The target is a response regulator receiver protein from Spirosoma, possibly a single domain of it. The site combines helix surfaces, strand residues and neighbouring loops, and the binder is a nanobody.

Target sequence: MRQATNPLIYVVDDDPYHLELVNYIFRRYHAHCKLRCFNDGTDMLFHLTHQLDRQLPNLILLDWNMPVMAGNHVLELLRMDSQWQSIPVVVLSNSEVDKDRARSYHLGGRAFIAKAETLQELIDTIALILELWLA

Starting nanobody: DVQLVESGGGLVQPGGSLRLSCAASGDISGIIAMGWYRQAPGKQRELVATIRSDGSINYADSVKGRFTISRDNAKNTVYLQMNSLRPEDTAVYYCNAIVKITRNLDVNYWGQGTLVTVSS

Modelled complex:
């Protein structure tokens, strides 16, 4: 069974505490993954447009509720590019779960995560996401 | 894991009818919604119809009154009855399922698609 040897993961979230928590989880439990964090979608799209990592990410974790560029707009831009539309996007949301979920799937999102209630729940959810899309 | 297999596509004349089927297999206990999307050549994938586990149904405006979605729970199969077909209905039709994996995670699965061509 063949796996990506050093999968590249992008995380887009305007909350620096949440980015640090995700970074901690990857360092602690998934050190084989390359994690790149962005505090808004514009910076991530700039990175993709200029191919700064010389590869596409294997997975994008995208916060839905961001003030500068909302997650729905990021998804709209990703699906317009033939290379980027194949990147699995997992959406995270801490608000109107049903409405946000439906919209994210309409725009091509692969999965939807409601905000974890505990650190252990977040650890477990990330592990499952990696198993589902990087396995 | 969930697998979706579409069938029933084909060539049909304008005004004709087709019935699409989508059979779900695998770990299907968590399915909370199933539906149909379509993608015409050169266009973005668009919603056609959805049916939730509670029975609620939604249709795209372009197909209301012509298409009917239904579900056979015993067979874990969703159907799309397409009547009064038009050339603009020509597309690859994809089945999808939304599956609740855990309390806070759900996943959107897709079938491989079935081609519908409406041509005079």
């Amino acid at each position: 069974m063949r796996q990506a040897t050093n999968p590249l993961i992008y995380v887009v979230d305007d909350d620096p505490y949440h980015l640090e928590l995700v970074n901690y989880i990857f360092r602690r439990y998934h050190a084989h993954c390359k994690l790149r964090c962005f505090n808004d979608g514009t910076d991530m799209l700039f990175h993709l447009t200029h191919q700064l990592d010389r590869q596409l990410p294997n997975l994008i974790l995208l916060d839905w509720n961001m003030p500068v560029m909302a997650g729905n707009h990021v998804l709209e831009l990703l699906r317009m590019d033939s290379q980027w539309q194949s990147i699995p996007v997992v959406v995270l949301s801490n608000s109107e779960v049903d409405k946000d979920r439906a919209r994210s799937y309409h725009l091509g999102g692969r999965a939807f995560i409601a905000k974890a209630e505990t650190l252990q729940e977040l650890i477990d959810t990330i592990a499952l996401i990696l198993e589902l899309w990087l396995a | 894991d969930v697998q979706l297999v579409e069938s029933g596509g084909g060539l049909v004349q304008p005004g004709g009818s087709l019935r699409l089927s989508c059979a779900a297999s695998g770990d299907i206990s968590g399915i909370i919604a199933m539906g149909w999307y379509r993608q015409a050549p050169g266009k973005q994938r668009e919603l056609v119809a959805t049916i939730r586990s509670d029975g609620s149904i939604n249709y795209a405006d372009s197909v209301k009154g012509r298409f009917t979605i239904s579900r056979d729970n015993a067979k874990n199969t969703v159907y799309l009855q397409m009547n009064s077909l038009r050339p603009e209905d020509t597309a690859v039709y994809y089945c999808n399922a939304i599956v609740k994996i855990t309390r806070n995670l759900d996943v959107n699965y897709w079938g491989q698609g079935t081609l519908v061509t409406v041509s005079s």

All structures and binding effects here come from computer prediction, not laboratory testing. Residues are numbered sequentially along each chain, without an antibody numbering scheme. Mutations are always in the binder, and each mutant is built on and compared with the incumbent, the best design so far.

## Mutant 1

Does N104Y/N108W help or harm binding? It is predicted to harm it. In the starting CDR3 loop, N104 hydrogen-bonds to the target's A114 and T125, while N108 rests on target Y105 and pairs backbones with R110. With two aromatics there, no reliable complex emerges, and neither can be blamed individually.

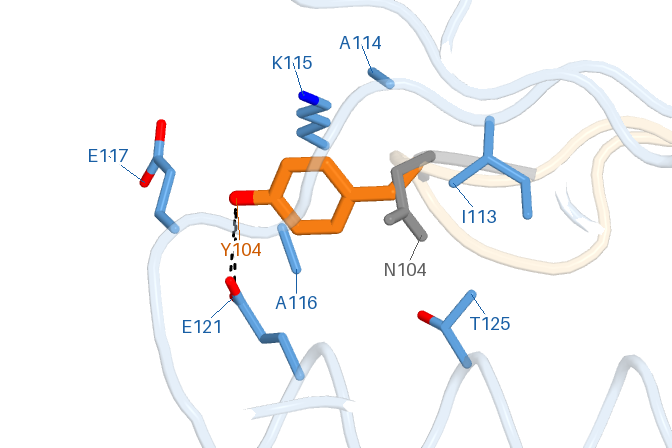
N104Y near target A114, E121 and T125, with old side chains gray, new ones orange and target residues blue. Only one of the repeated predictions is pictured each time, with dashes for its possible hydrogen bonds; some don't hold up in repeat predictions, and the text doesn't count them.

## Mutant 2

Which way does N108W alone move binding? Downward, by prediction. The binder's placement is again uncertain, so this mutation suffices to do harm. Tryptophan may be too bulky beside the target's Y105 and R110.

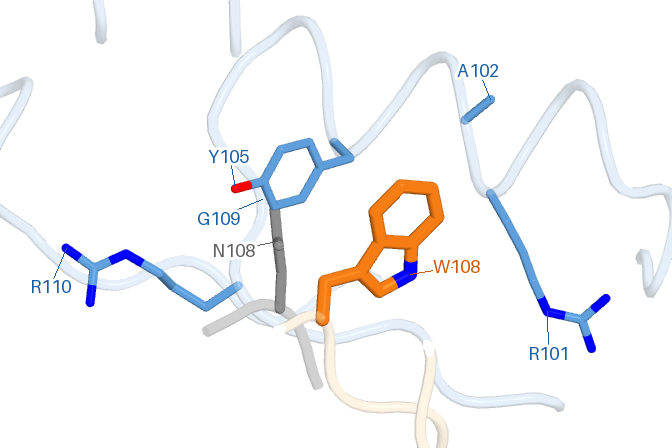
N108W near target Y105, G109 and R110.

## Mutant 3

Does N108E make the binder stickier? Yes, it is predicted to be stickier, and becomes the incumbent. Glutamate keeps asparagine's contacts and also lies against target R110, perhaps helped by its longer reach. Elsewhere, the binder's framework Q44 gains a hydrogen bond to the backbone of target R79.

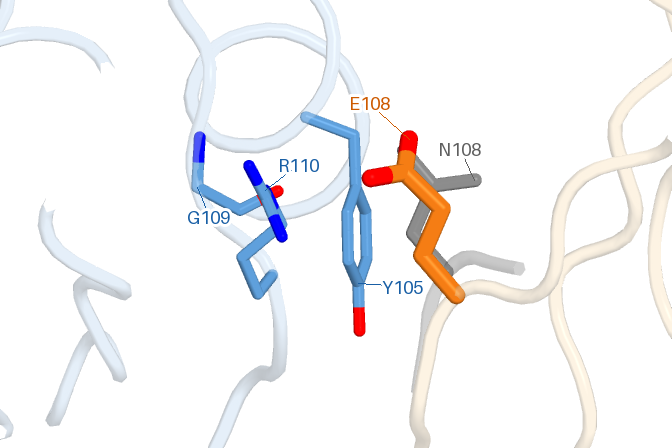
N108E near target Y105 and R110.

## Mutant 4

How does N104I bind compared with the incumbent? More tightly, as modelled, so it is carried forward. Isoleucine gives up asparagine's side-chain hydrogen bonds but keeps the backbone bond to target A114. It nestles against I113 and A116 as well as A114, E121 and T125, suggesting that this spot rewards a snug nonpolar fit.

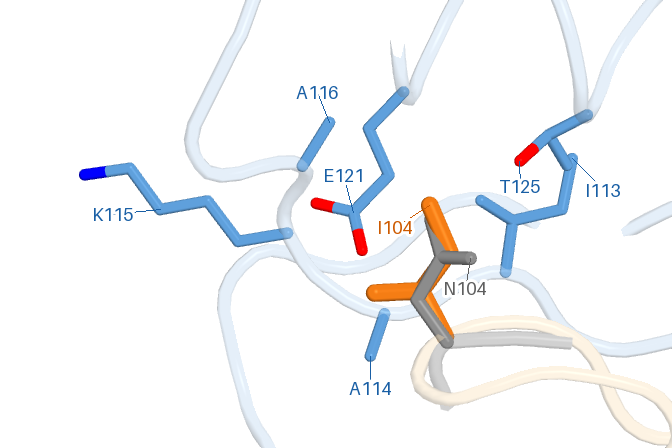
N104I among target I113, A114, A116, E121 and T125.

## Mutant 5

Is D106Q a help or a harm? A large predicted harm. Aspartate forms a salt bridge with target R101, and both touches and hydrogen-bonds to target Y105. Neutral glutamine retains the backbone bonds to Y105 and F112 and still meets R101, but loses the salt bridge and the side-chain hold on Y105, which probably explains the drop.

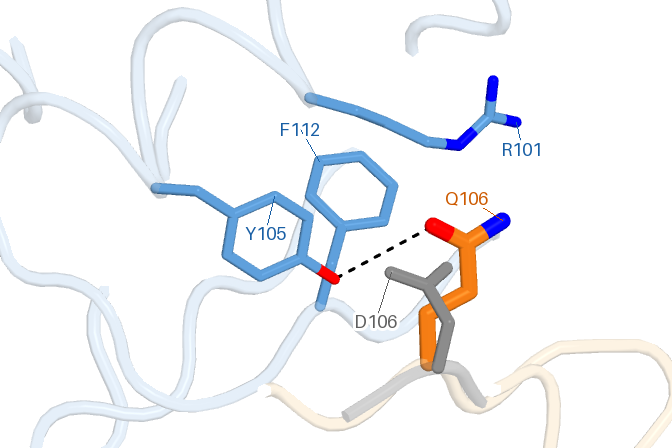
D106Q near target R101, Y105 and F112.

## Mutant 6

In which direction does E108V shift binding? Predicted binding hardly moves, and E108 stays. Valine touches the target's Y105 and R110 and preserves the backbone bond, just as glutamate does. A negative charge therefore seems unnecessary here.

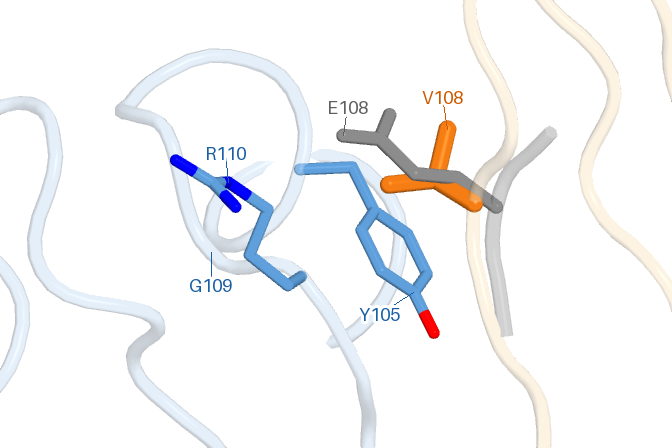
E108V near target Y105 and R110.

## Mutant 7

Is the binder stickier with I32L? No, it is predicted to be about equally sticky, so the incumbent stands. Either side chain at this CDR1 position only grazes target R101, leaving little to gain or lose.

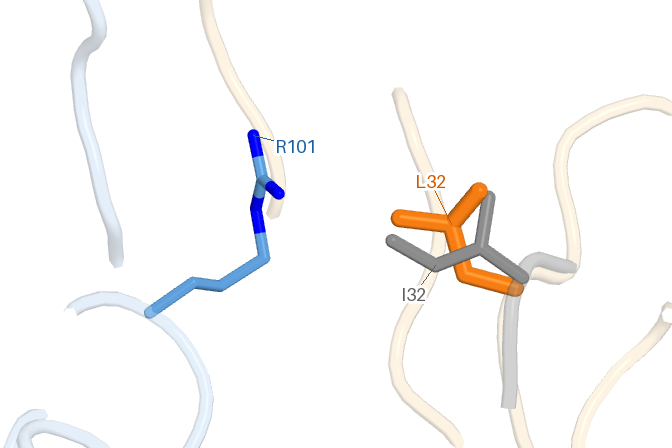
I32L near target R101.

## Mutant 8

How does I104L compare with the incumbent? It is expected to bind more weakly. Leucine keeps the backbone bond to target A114 but no longer reaches I113 or T125. Next door, the binder's R103 loses its salt bridge to target E117, and its L105 leaves T125. The isomers branch at different carbons, so shape apparently matters beyond greasiness.

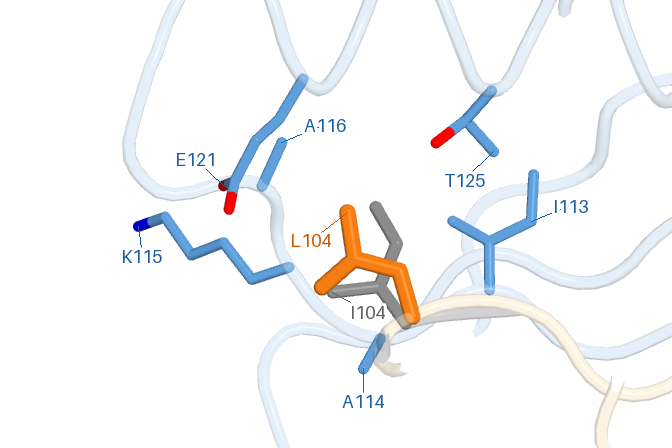
I104L near target I113, A114 and T125.

## Mutant 9

Does I104Y help or harm? It harms predicted binding greatly. Tyrosine lies along the target's K115, A116 and E117 and hydrogen-bonds to E121, but abandons isoleucine's contacts with I113 and T125. The ring seems too large for the original niche, and the new bond does not compensate.

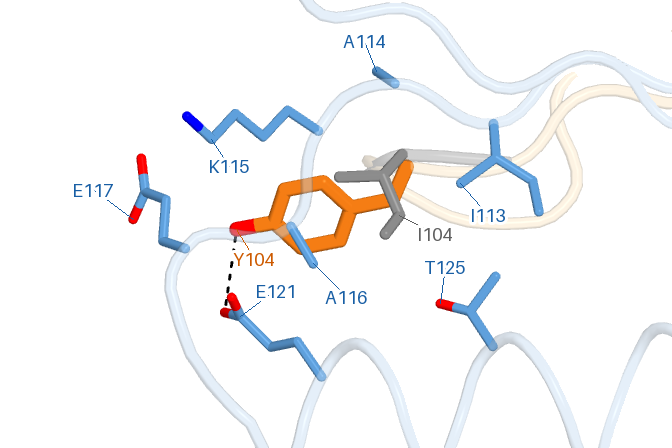
I104Y near target K115, A116, E117 and E121.

## Mutant 10

Where does L105Y take binding? Sharply downward in the prediction. The binder's leucine sits against T125, L128 and I129 on a target helix, whereas the tyrosine mutant finds no dependable placement. A larger, polar-tipped ring probably fits this mostly hydrophobic patch poorly.

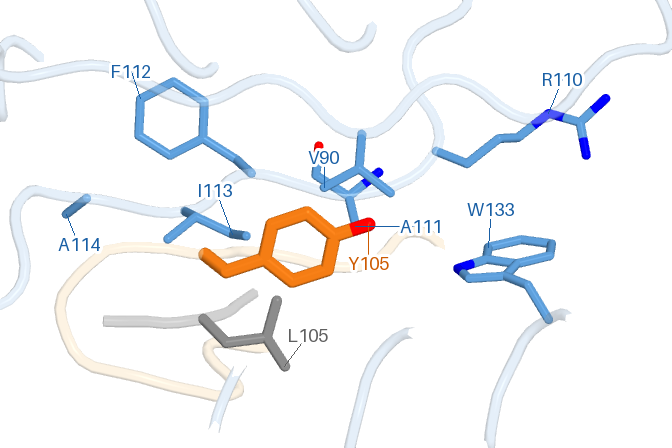
L105Y laid onto the incumbent's pose, near target A111, F112, I113 and W133.

## Mutant 11

Does I32L/M34S make the binder stickier? Yes, by prediction, and both mutations join the incumbent. Position 32 still only brushes target R101, and neither methionine nor serine at 34 makes lasting target contact. The effect looks indirect: the binder's V107 gains contact with target A111, and its K100 no longer sits near the like-charged target R101. I32L alone is neutral, which points to M34S or the combination, but M34S is never tested separately.

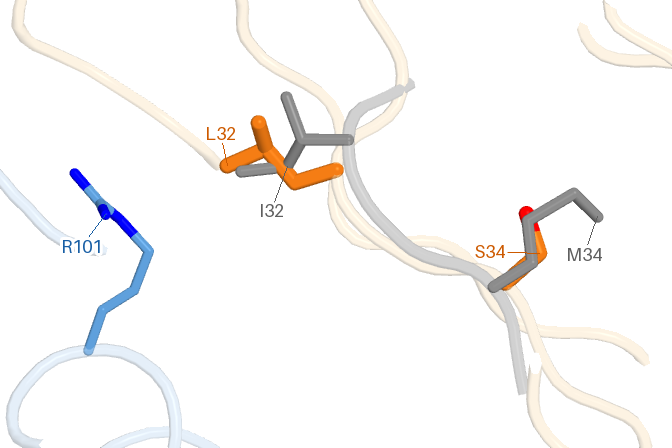
I32L/M34S with target R101.

## Mutant 12

How does R103H/I104D bind relative to the incumbent? Far more weakly, as computed. Arginine's salt bridges to the target's E117 and E121 vanish, and histidine scarcely reaches E121. Aspartate sheds isoleucine's packing and puts a negative charge beside that same glutamate. Both changes look costly, though their shares cannot be separated.

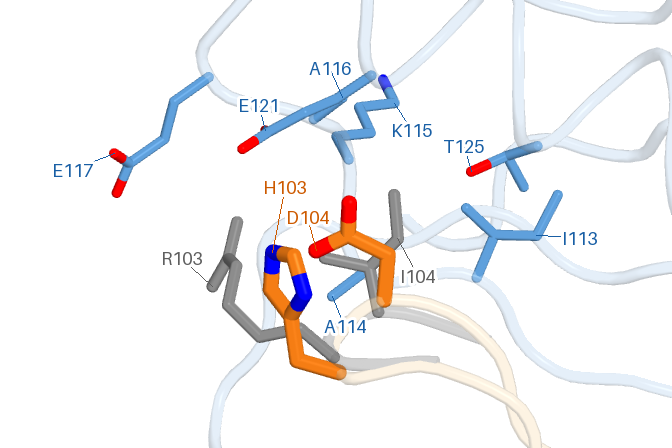
R103H/I104D near target I113, E117 and E121.

## Mutant 13

Does I104M/D106T help or harm? It is predicted to harm. Methionine loses isoleucine's packing against the target's I113 and A114. Threonine keeps the hydrogen bonds to target Y105 but cannot form the R101 salt bridge. The binder's R103 also lets go of target E117, and either mutation could be responsible for the decline.

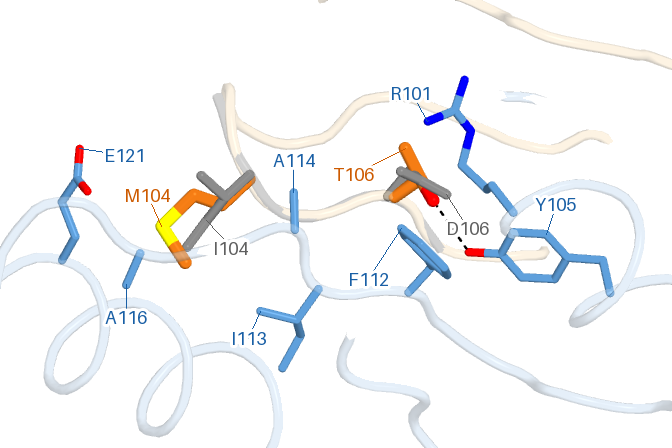
I104M/D106T near target R101, Y105, I113 and A114.

## Mutant 14

Which way does binding go with E108D? Steeply down, according to the prediction. Glutamate rests on target Y105 and pairs backbones with R110, but aspartate yields no trustworthy complex despite having the same charge. Since valine is tolerated, one possible reason is that aspartate is less suited to a strand-like backbone.

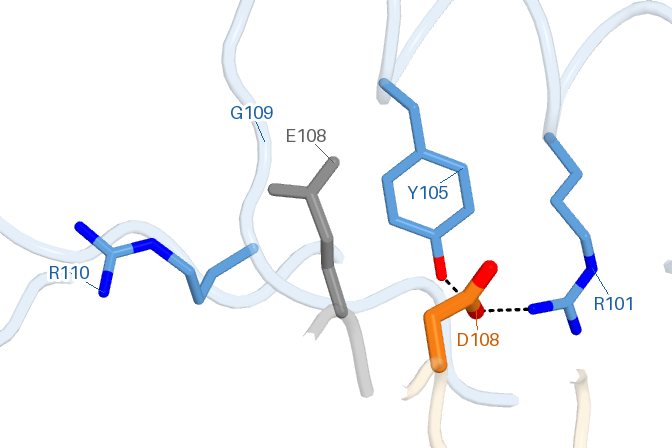
E108D near target Y105 and R110.

## Mutant 15

Is I98M any stickier? No, it is predicted to be much less sticky. Methionine touches target Y105 as isoleucine does, yet the binder's D106 loses its packing and hydrogen bonds with that tyrosine, and its K100 returns near target R101. A new hydrogen bond from binder N96 to the tyrosine does not offset this. Isoleucine may hold the ring where D106 can engage it.

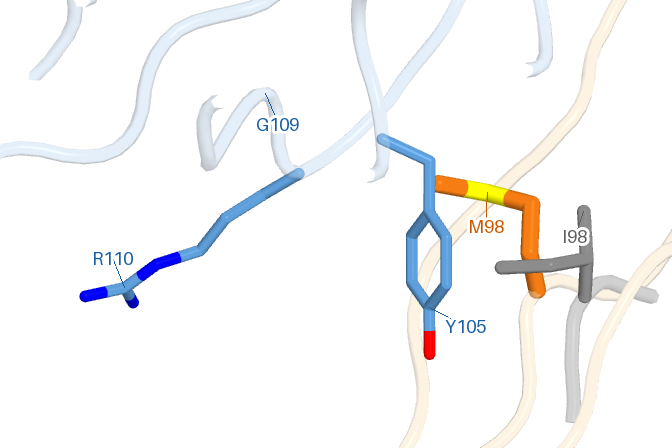
I98M near target Y105.

## Mutant 16

How does R103S measure up to the incumbent? It binds more weakly in the model. Serine offers one hydrogen bond to target E121 in place of arginine's salt bridges to E117 and E121. This acidic pair appears to prefer a long, positive partner.

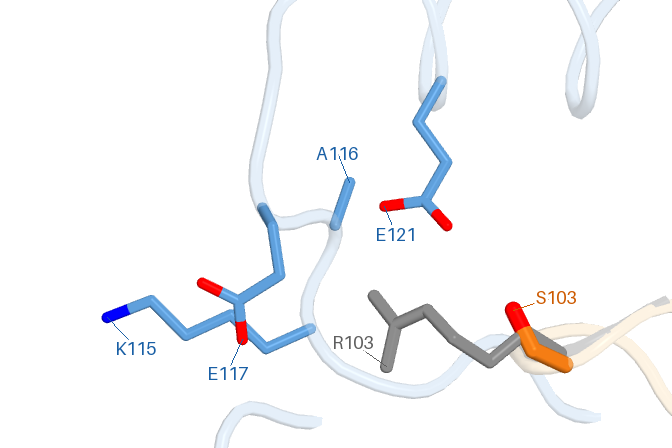
R103S near target E117 and E121.

## Mutant 17

Would L105W/D106F help or harm? It would do large harm, by prediction, with no convincing complex. The pair replaces the leucine on target L128 and I129 and removes the charge facing target R101. Crowding and the missing salt bridge are both plausible causes.

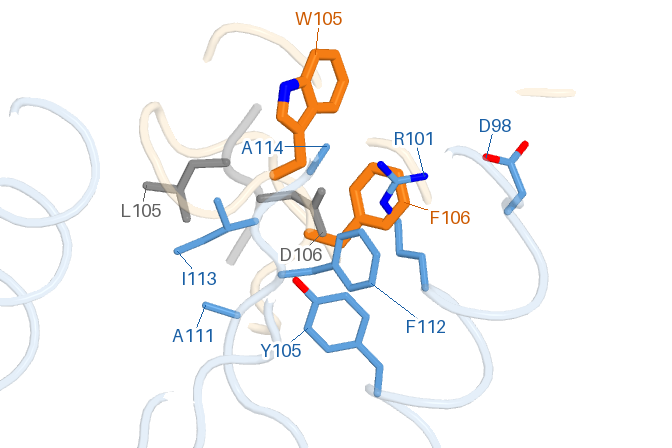
L105W/D106F laid onto the incumbent's pose, near target R101, Y105 and F112.

## Mutant 18

What direction does binding take with L105I/V107P? Predicted binding falls steeply, and the binder's position becomes uncertain. In the incumbent, L105 covers the target's T125, L128 and I129, while V107 meets A111, L132 and W133. Proline could distort the paired backbone and isoleucine could fit badly, but neither is tested alone.

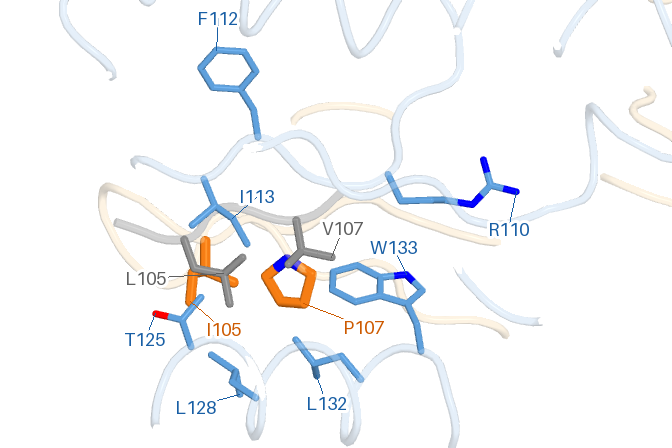
L105I/V107P near target T125, L128, L132 and W133.

## What the target wants

The best design carries I32L/M34S/N104I/N108E. It is predicted to bind far better than the start, with a confidently modelled interface.

Final nanobody: DVQLVESGGGLVQPGGSLRLSCAASGDISGILASGWYRQAPGKQRELVATIRSDGSINYADSVKGRFTISRDNAKNTVYLQMNSLRPEDTAVYYCNAIVKITRILDVEYWGQGTLVTVSS

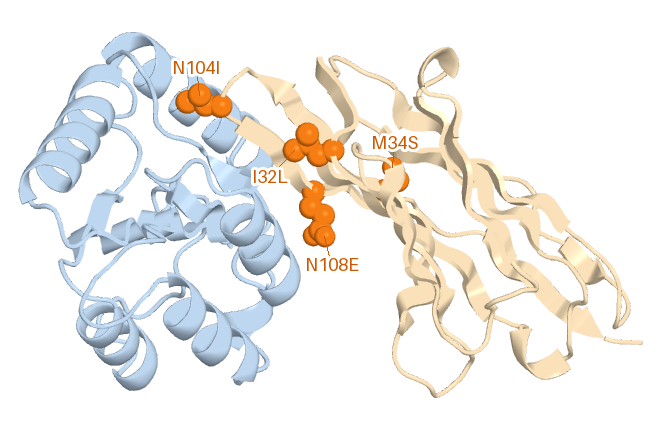
The final complex, with the target pale blue, the binder pale orange and side chains that differ from the start as orange spheres.

The predictions favor a CDR3 that lies along the target like an added strand, with binder positions 104, 106 and 108 bonding through their backbones to target A114, F112 and R110. On the binder, they favor arginine at 103 for the target's E117 and E121, and aspartate at 106 for its R101 and Y105. Isoleucine suits 104, against target I113 and T125, and 98, against target Y105. The binder's L105 and V107 supply compact hydrophobic side chains for the helix bearing L128, I129, L132 and W133. Position 108 accepts glutamate or valine, and the CDR1 pair L32 and S34 seems to help indirectly.

The predictions discourage large aromatics at binder positions 104, 105 and 108, and losing the charge at 103 or 106. Even conservative-looking swaps such as I104L, I98M and E108D weaken modelled binding, so side-chain shape deserves as much care as chemical class.